Q: The target is an SRPBCC domain-containing protein from Actinomycetota: MSTGVGVEQEARIAGKQGGGMTVEVSRTLQASVAHVWEVLVSPAGTAALLGEGAVLGGKGQHYYCSDGVSGVLRSYHPLEQLRVSFHETPDSPPSIVEVDLRAEGDATVVDLRHERITDEASVSFLERRWKESLDALAAVAVS

The starting minibinder is: MLAFLKRLLRRLARIAPFFLHKQPELRARGEEGSEEDRRTTRIIRMLSRMMRMTKRMIFALEQ

Predicted structure:
Amino acid sequence: MSTGVGVEQEARIAGKQGGGMTVEVSRTLQASVAHVWEVLVSPAGTAALLGEGAVLGGKGQHYYCSDGVSGVLRSYHPLEQLRVSFHETPDSPPSIVEVDLRAEGDATVVDLRHERITDEASVSFLERRWKESLDALAAVAVS
Amino acid sequence: MLAFLKRLLRRLARIAPFFLHKQPELRARGEEGSEEDRRTTRIIRMLSRMMRMTKRMIFALEQ
Repeated sequence: MSTGVGVEQEARIAGKQGGGMTVEVSRTLQASVAHVWEVLVSPAGTAALLGEGAVLGGKGQHYYCSDGVSGVLRSYHPLEQLRVSFHETPDSPPSIVEVDLRAEGDATVVDLRHERITDEASVSFLERRWKESLDALAAVAVS
Repeated sequence: MLAFLKRLLRRLARIAPFFLHKQPELRARGEEGSEEDRRTTRIIRMLSRMMRMTKRMIFALEQ
């Protein structure tokens, strides 16, 4: 008879089947989806999410952060989803960051998935980055 | 220390886009493999190495 097992899963490893590693972080913001989206695409919210210096342009446009991160806006679905490519350094292969908004009552859950990470040493650094980014986004949303 | 490392990283990050844009332009002109292309590749690699090192130092100091 098998017994119940405590489940502990490293979210960073969950997407390994599809190639590369995945980091997932989420945060519930006490604001409507419409407000969270408005903040997310604002200059302050974009910089909070993607990194200082990032400016969100149109699909296909590059963004550059003050810490050397860069990428391209891949898709943009208002009130629902933002997807960008992500290069940790100029010579890094691209990975993908997807941000999804989901209503939860009067609040919004912001789900961030960073997929196709190839450098295992980066996983804990990126997890910290995204937790800090979502905290910063939340701070902008209440200002 | 930490403030210096963050300033260094920002300075490196301001330089990098120039070389990232330069290399595709060279290659579009048929200059892939030229001395200028190889120099650009070396610079991109050097900047990336410096950024990775600096980022790791910042991360260690902030733990």

A: All structures and binding effects discussed here are computed, not measured.

Q: Would ordering the binder with p.Lys55Met and p.Phe59Ala give me a better one than I have now?

A: No, a far worse one is predicted. In the starting design, our reference, Lys55 hydrogen-bonds to the backbone of target Asp67 and Glu88, while Phe59 rests against target Phe125 and Arg128. Methionine cannot donate those bonds and alanine lacks the ring, so either swap could hurt. The mutant cannot be placed reliably on the target.

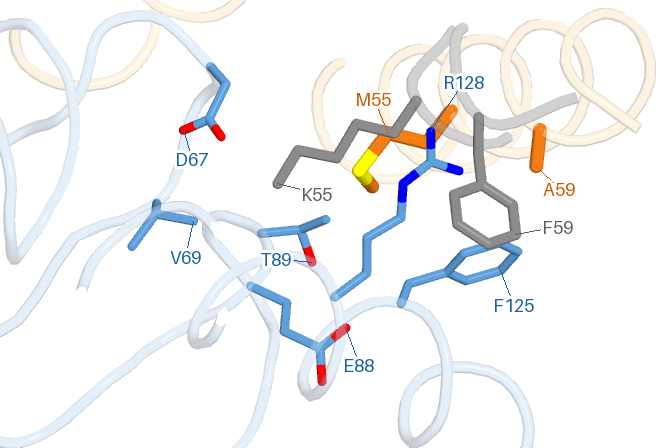
Binder swaps p.Lys55Met and p.Phe59Ala (old side chains gray, new orange) near target Asp67, Glu88, Phe125 and Arg128 (blue). Throughout, dashed lines are the polar contacts of just the one model drawn; the text follows the consensus of the predictions, so the two can differ.

Q: Verdict on p.Ser48Thr with p.Phe59Tyr?

A: Predicted to be highly detrimental. Binder Ser48 hydrogen-bonds to both the backbone and side chain of target Asp91; threonine keeps only the backbone bond. Tyr59 stays against target Phe125 and bonds to Glu88. Binder Arg52 loses its salt bridge to target Asp91, while binder Arg56 gains one to target Asp119. Threonine's extra methyl may crowd the target loop, but tyrosine could share the blame.

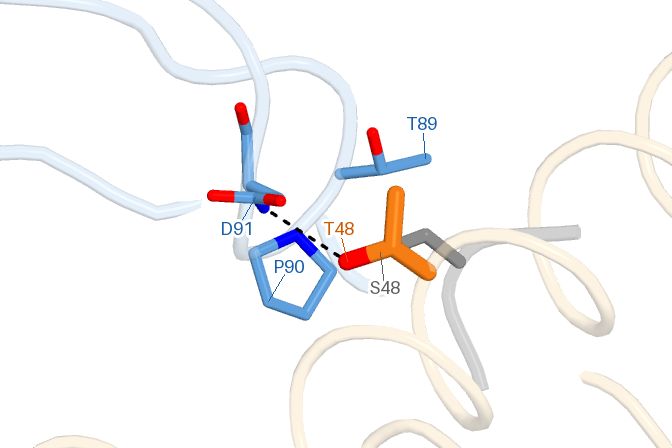
Binder swap p.Ser48Thr beside target Thr89, Pro90 and Asp91.

Q: Where do you sort p.Leu9Met with p.Ser48Asp: stronger binder, weaker binder or no change?

A: A much weaker binder, as modelled. Met9 touches target Asp67 as leucine does. Asp48 bonds to target Thr89 and the Asp91 backbone, but Asp91's side chain loses its hydrogen bond and its salt bridge with binder Arg52. Aspartate may be too large here, and its charge is probably unwelcome beside another acid.

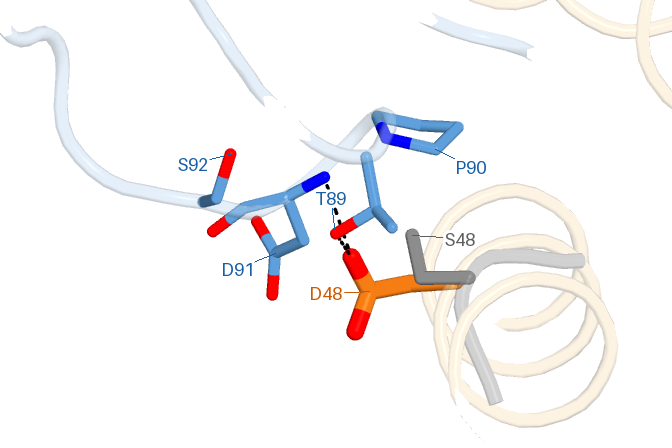
Binder swap p.Ser48Asp beside target Thr89, Asp91 and Ser92.

Q: Do p.Ala16Glu, p.Pro17Ile and p.Glu62Tyr compromise binding relative to the reference?

A: Yes, predicted binding suffers badly. In the reference, Ala16 grazes target Pro90, Pro17 leans on target Tyr64, and Glu62 forms a salt bridge with target Arg128. Tyrosine cannot supply that charge, but with no trustworthy structure for the mutant complex, the cause stays open.

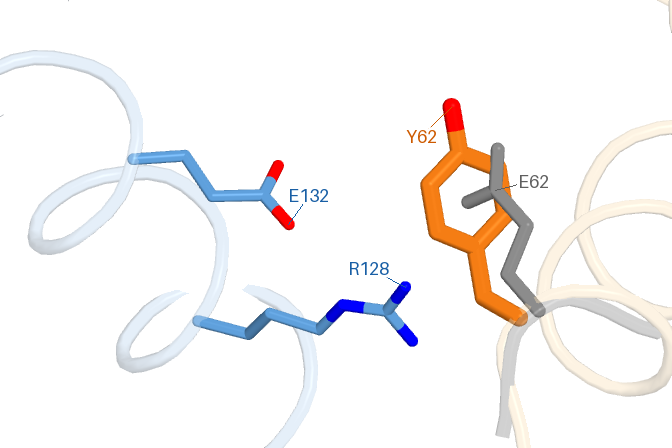
Binder swap p.Glu62Tyr, overlaid on the reference pose, near target Arg128 and Glu132.

Q: Do p.Arg10Tyr and p.Glu62Lys reduce the binder's affinity?

A: Yes, they reduce the computed affinity. Tyr10 sits against target Ser66, which arginine only brushes. Lys62 contacts target Arg128 and hydrogen-bonds to it through the backbone, but the salt bridge gives way to neighbouring positive charges. That repulsion plausibly outweighs the added contact.

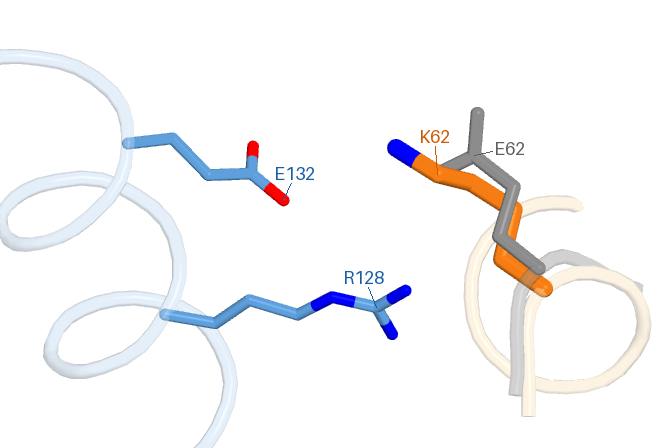
Binder swap p.Glu62Lys near target Arg128 and Glu132.

Q: Is the mutant with p.Glu35Arg, p.Arg45Lys and p.Phe59His a weaker or stronger partner?

A: Stronger, the prediction suggests, so it becomes the reference. Position 35 has no lasting target contact either way, and position 45 still only skims target Asp91. His59 keeps a ring against target Phe125 but leaves Arg128, which also loses its salt bridge with binder Glu62. Binder Ala13 parts from target Asp67. These contacts don't explain the gain.

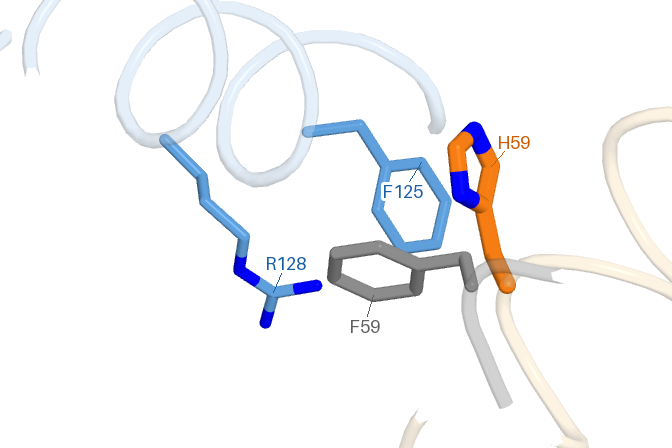
Binder swap p.Phe59His near target Phe125 and Arg128.

Q: Would ordering p.Leu9Met, p.Ala13Gln and p.His21Ile give me a better binder?

A: No, expect a far worse one, with no dependable bound arrangement. Along the reference's first helix, Leu9 meets target Asp67, Ala13 meets target Ser66, and His21 hydrogen-bonds to target Tyr64. Isoleucine cannot make that bond, and glutamine may not fit where alanine does.

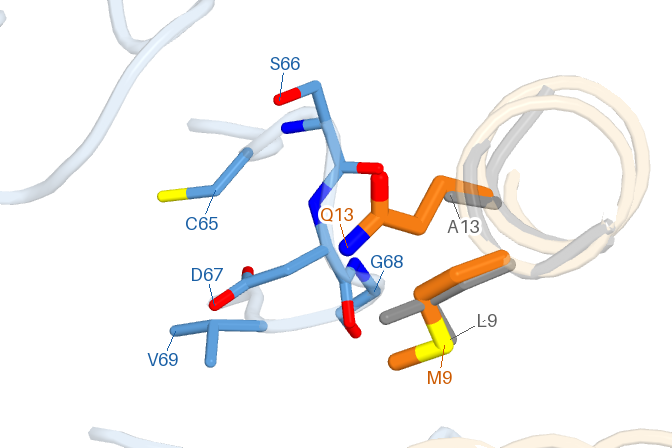
Binder swaps p.Ala13Gln and p.Leu9Met, overlaid on the reference pose, near target Ser66 and Asp67.

Q: Your verdict on p.Ala13Asp, p.Arg56Tyr and p.His59Leu?

A: Severely detrimental in the prediction, which leaves the binder's placement uncertain. Asp13 would bring bulk and negative charge toward target Ser66 and Asp67, while Leu59 removes the ring facing target Phe125. Both are plausible causes. Binder Arg56 has no persistent contact in the reference, though that doesn't clear its swap.

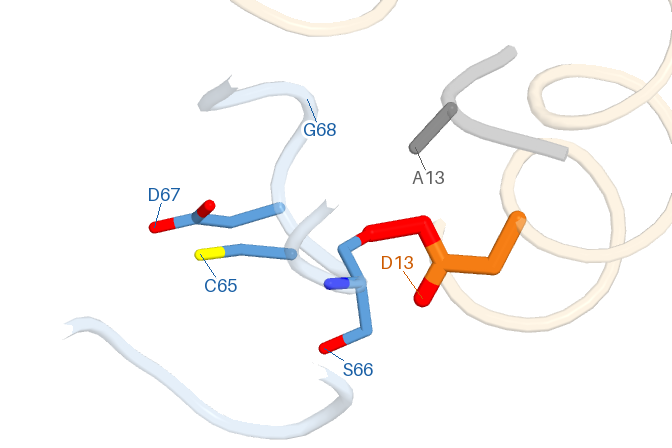
Binder swap p.Ala13Asp near target Ser66 and Asp67.

Q: Which bin for p.Leu20Tyr, p.Ile44Phe and p.Arg56Gln: stronger, weaker or no change?

A: Predicted to be far weaker. Tyr20 keeps leucine's contact with target Pro90 and adds Tyr64. Phe44 covers target Pro90 and Asp91 as isoleucine does, and Gln56 stays unengaged. Binder Met51 gains contact with target Gly68, but binder Ser48 loses its bond to the target's Asp91 side chain. The larger rings may disturb the fit around this loop.

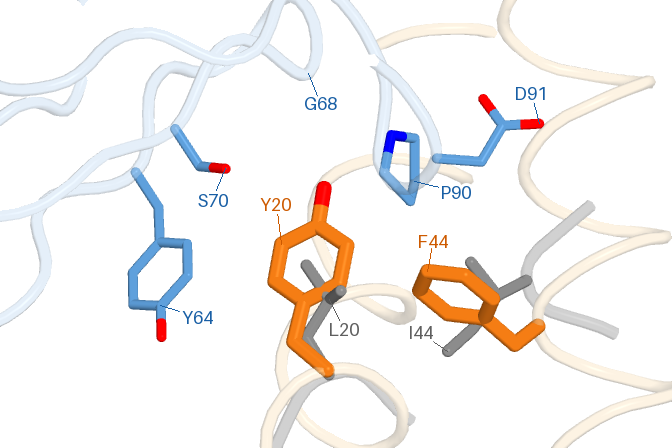
Binder swaps p.Leu20Tyr and p.Ile44Phe near target Tyr64, Pro90 and Asp91.

Q: Do p.Ser48Leu and p.Arg56Phe compromise binding?

A: Yes, heavily, as computed. Leu48 touches target Pro90 and Asp91 but makes none of serine's hydrogen bonds, and binder Ile44 slips off Pro90. Position 56 still finds no steady partner. This again suggests that position 48 needs something small and polar.

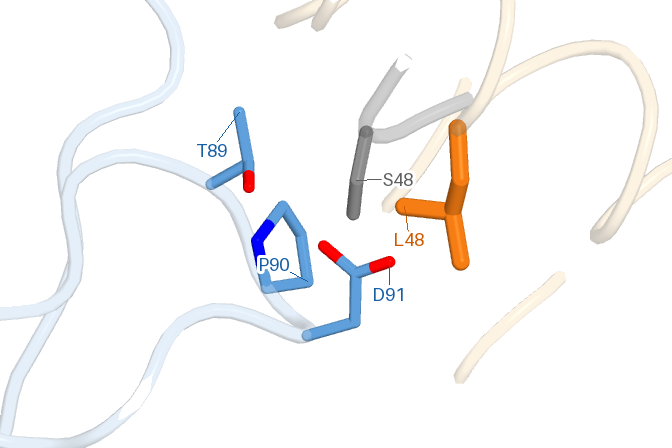
Binder swap p.Ser48Leu beside target Thr89, Pro90 and Asp91.

Q: Do p.Pro17Arg and p.Pro24Ala lower affinity?

A: No, they raise predicted affinity, and both join the reference. Arg17 lies against target Tyr64 as proline does, and position 24 has no regular contact before or after. Binder Ala13 loses touch with target Ser66, and binder His21 loses its hydrogen bond to target Tyr64. Since prolines disrupt helical hydrogen bonding, the benefit may come from a better-formed first helix.

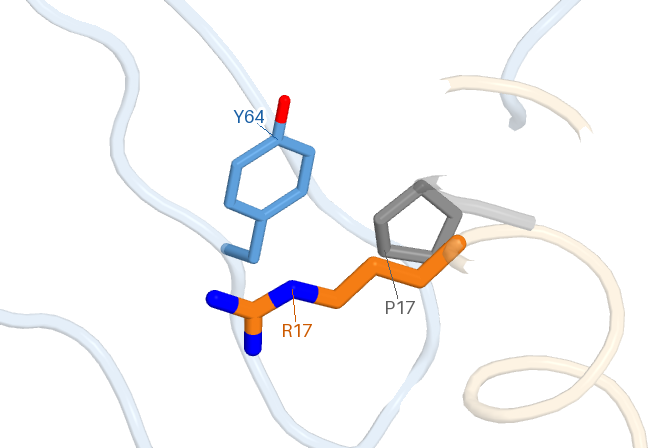
Binder swap p.Pro17Arg beside target Tyr64.

Q: Do p.Arg17Ile, p.Ser48Arg and p.His59Tyr make a weaker or stronger partner?

A: Much weaker, it appears from the prediction, and no convincing complex emerges. The swaps alter the contacts with target Tyr64, Asp91 and Phe125, respectively. Arginine is probably too long to reproduce serine's close hydrogen bonds, though its effect isn't isolated.

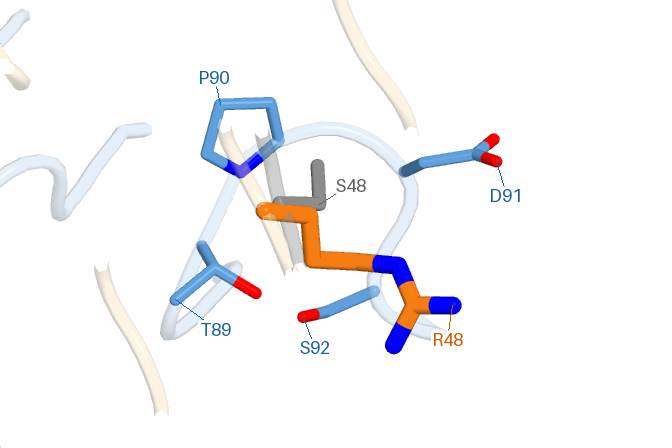
Binder swap p.Ser48Arg beside target Thr89, Asp91 and Ser92.

Q: Would I get a better binder by ordering p.Leu20Ile, p.Arg52Gln and p.Lys55Leu?

A: No, a far worse one is expected, and its position on the target is unresolved. In the reference, Leu20 touches target Pro90, Arg52 bonds to target Thr89 and pairs with Asp91, and Lys55 bonds to the backbone of target Asp67 and Glu88. Removing two positive, hydrogen-bonding side chains probably suits these acidic loops poorly.

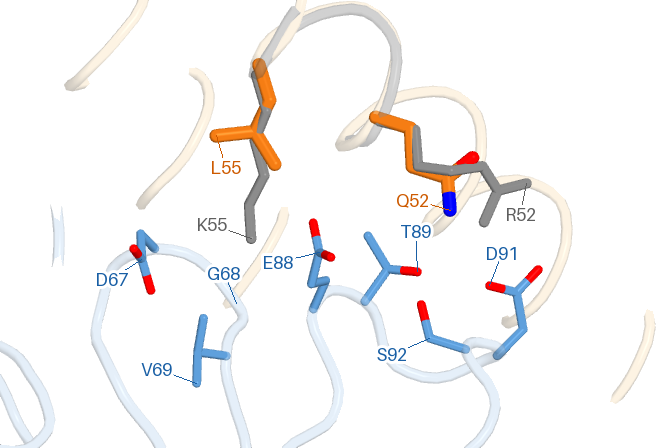
Binder swaps p.Lys55Leu and p.Arg52Gln, overlaid on the reference pose, near target Asp67, Glu88, Thr89 and Asp91.

Q: Verdict on p.Arg11Phe with p.Met51Ile?

A: Neutral, by prediction, so the reference stands. Neither residue at position 11 engages the target consistently, and Ile51 preserves methionine's nonpolar contact with target Pro90. Binder Ala13 picks up target Ser66 and Asp67, and binder Leu20 reaches target Tyr64, without evident benefit.

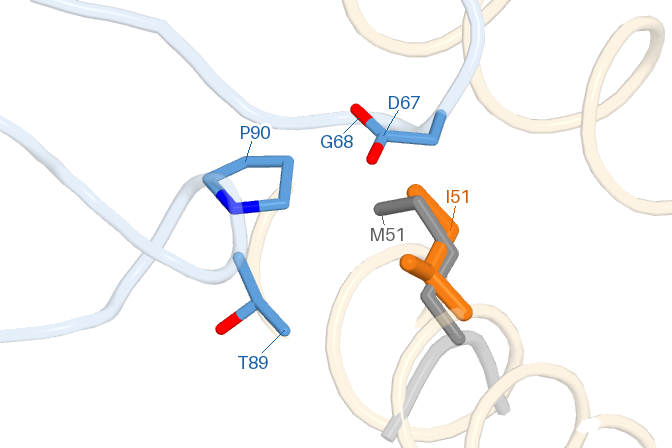
Binder swap p.Met51Ile near target Gly68, Thr89 and Pro90.

Q: How would you sort p.Thr40Val with p.Met51Ile: stronger, weaker or no change?

A: Essentially no predicted change, and neither swap is kept. Position 40 remains without a stable contact, and Ile51 again meets target Pro90. Binder Ala13, Leu20 and Lys55 gain contact with target Ser66, Tyr64 and Asp67, respectively, while a salt bridge between binder Arg56 and target Asp119 disappears.

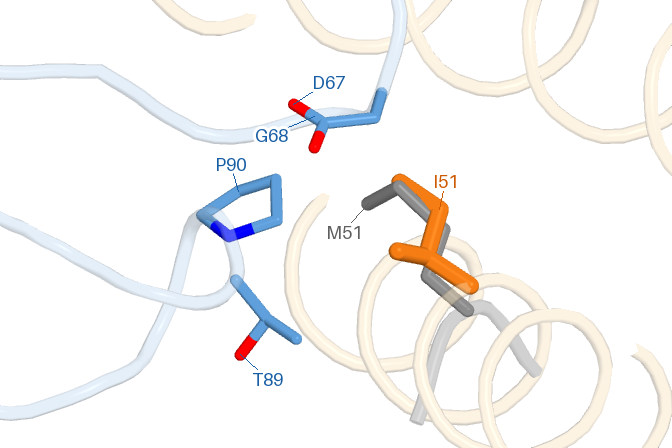
Binder swap p.Met51Ile with target Asp67, Gly68, Thr89 and Pro90.

Q: Do p.Ala16Gly, p.Gln23Arg and p.Met51Ile compromise binding relative to the reference?

A: No, modelled binding improves, and all three are kept. Gly16, like alanine, hardly reaches target Pro90, and position 23 stays unengaged. Ile51 now touches target Thr89 as well as Pro90. Binder Ala13 gains target Asp67, and binder Ile44 and Lys45 settle against target Asp91, whose side chain loses its links to binder Ser48 and Arg52. Ile51 also appears in both neutral mutants, so the gain may depend on its companions.

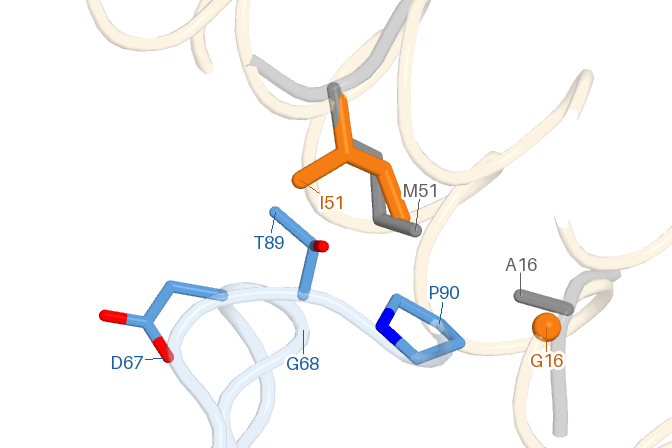
Binder swaps p.Met51Ile and p.Ala16Gly near target Thr89 and Pro90.

Q: Which design is best overall?

A: That latest mutant, predicted to bind far better than the start, with a confidently modelled interface. It carries p.Ala16Gly, p.Pro17Arg, p.Gln23Arg, p.Pro24Ala, p.Glu35Arg, p.Arg45Lys, p.Met51Ile and p.Phe59His.

Its sequence is: MLAFLKRLLRRLARIGRFFLHKRAELRARGEEGSREDRRTTRIIKMLSRMIRMTKRMIHALEQ

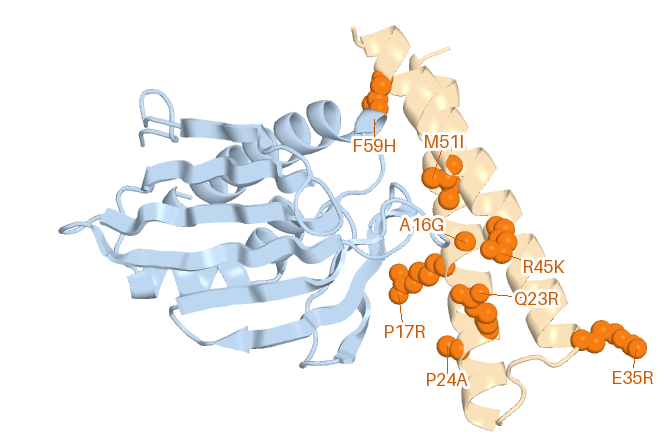
The final complex, with the target pale blue, the binder pale orange and side chains that differ from the start as orange spheres.

Q: What does this target want from a binder?

A: The predictions favor positive charges and hydrogen-bond donors along the binder's second helix. In the best design, Lys45 pairs with target Asp91, Ser48 bonds to target Thr89 and the Asp91 backbone, and Arg52 bonds to target Ser92. Lys55 holds the backbone of target Asp67 and Glu88, and Arg56 engages target Asp119 and Ser122.

They also favor medium-sized nonpolar side chains at binder positions 20, 44 and 51 around target Pro90, and histidine at 59 against target Phe125. The preferred first helix lacks prolines, with Leu9 and a small Ala13 against target Asp67, and Arg17 and His21 against target Tyr64.

Because the swaps come in groups, rules for single positions remain inferences. Still, the predictions argue against enlarging binder Ser48 or Ala13, making Lys55 nonpolar, putting aromatic rings at both 20 and 44, or placing a positive charge at 62 beside target Arg128.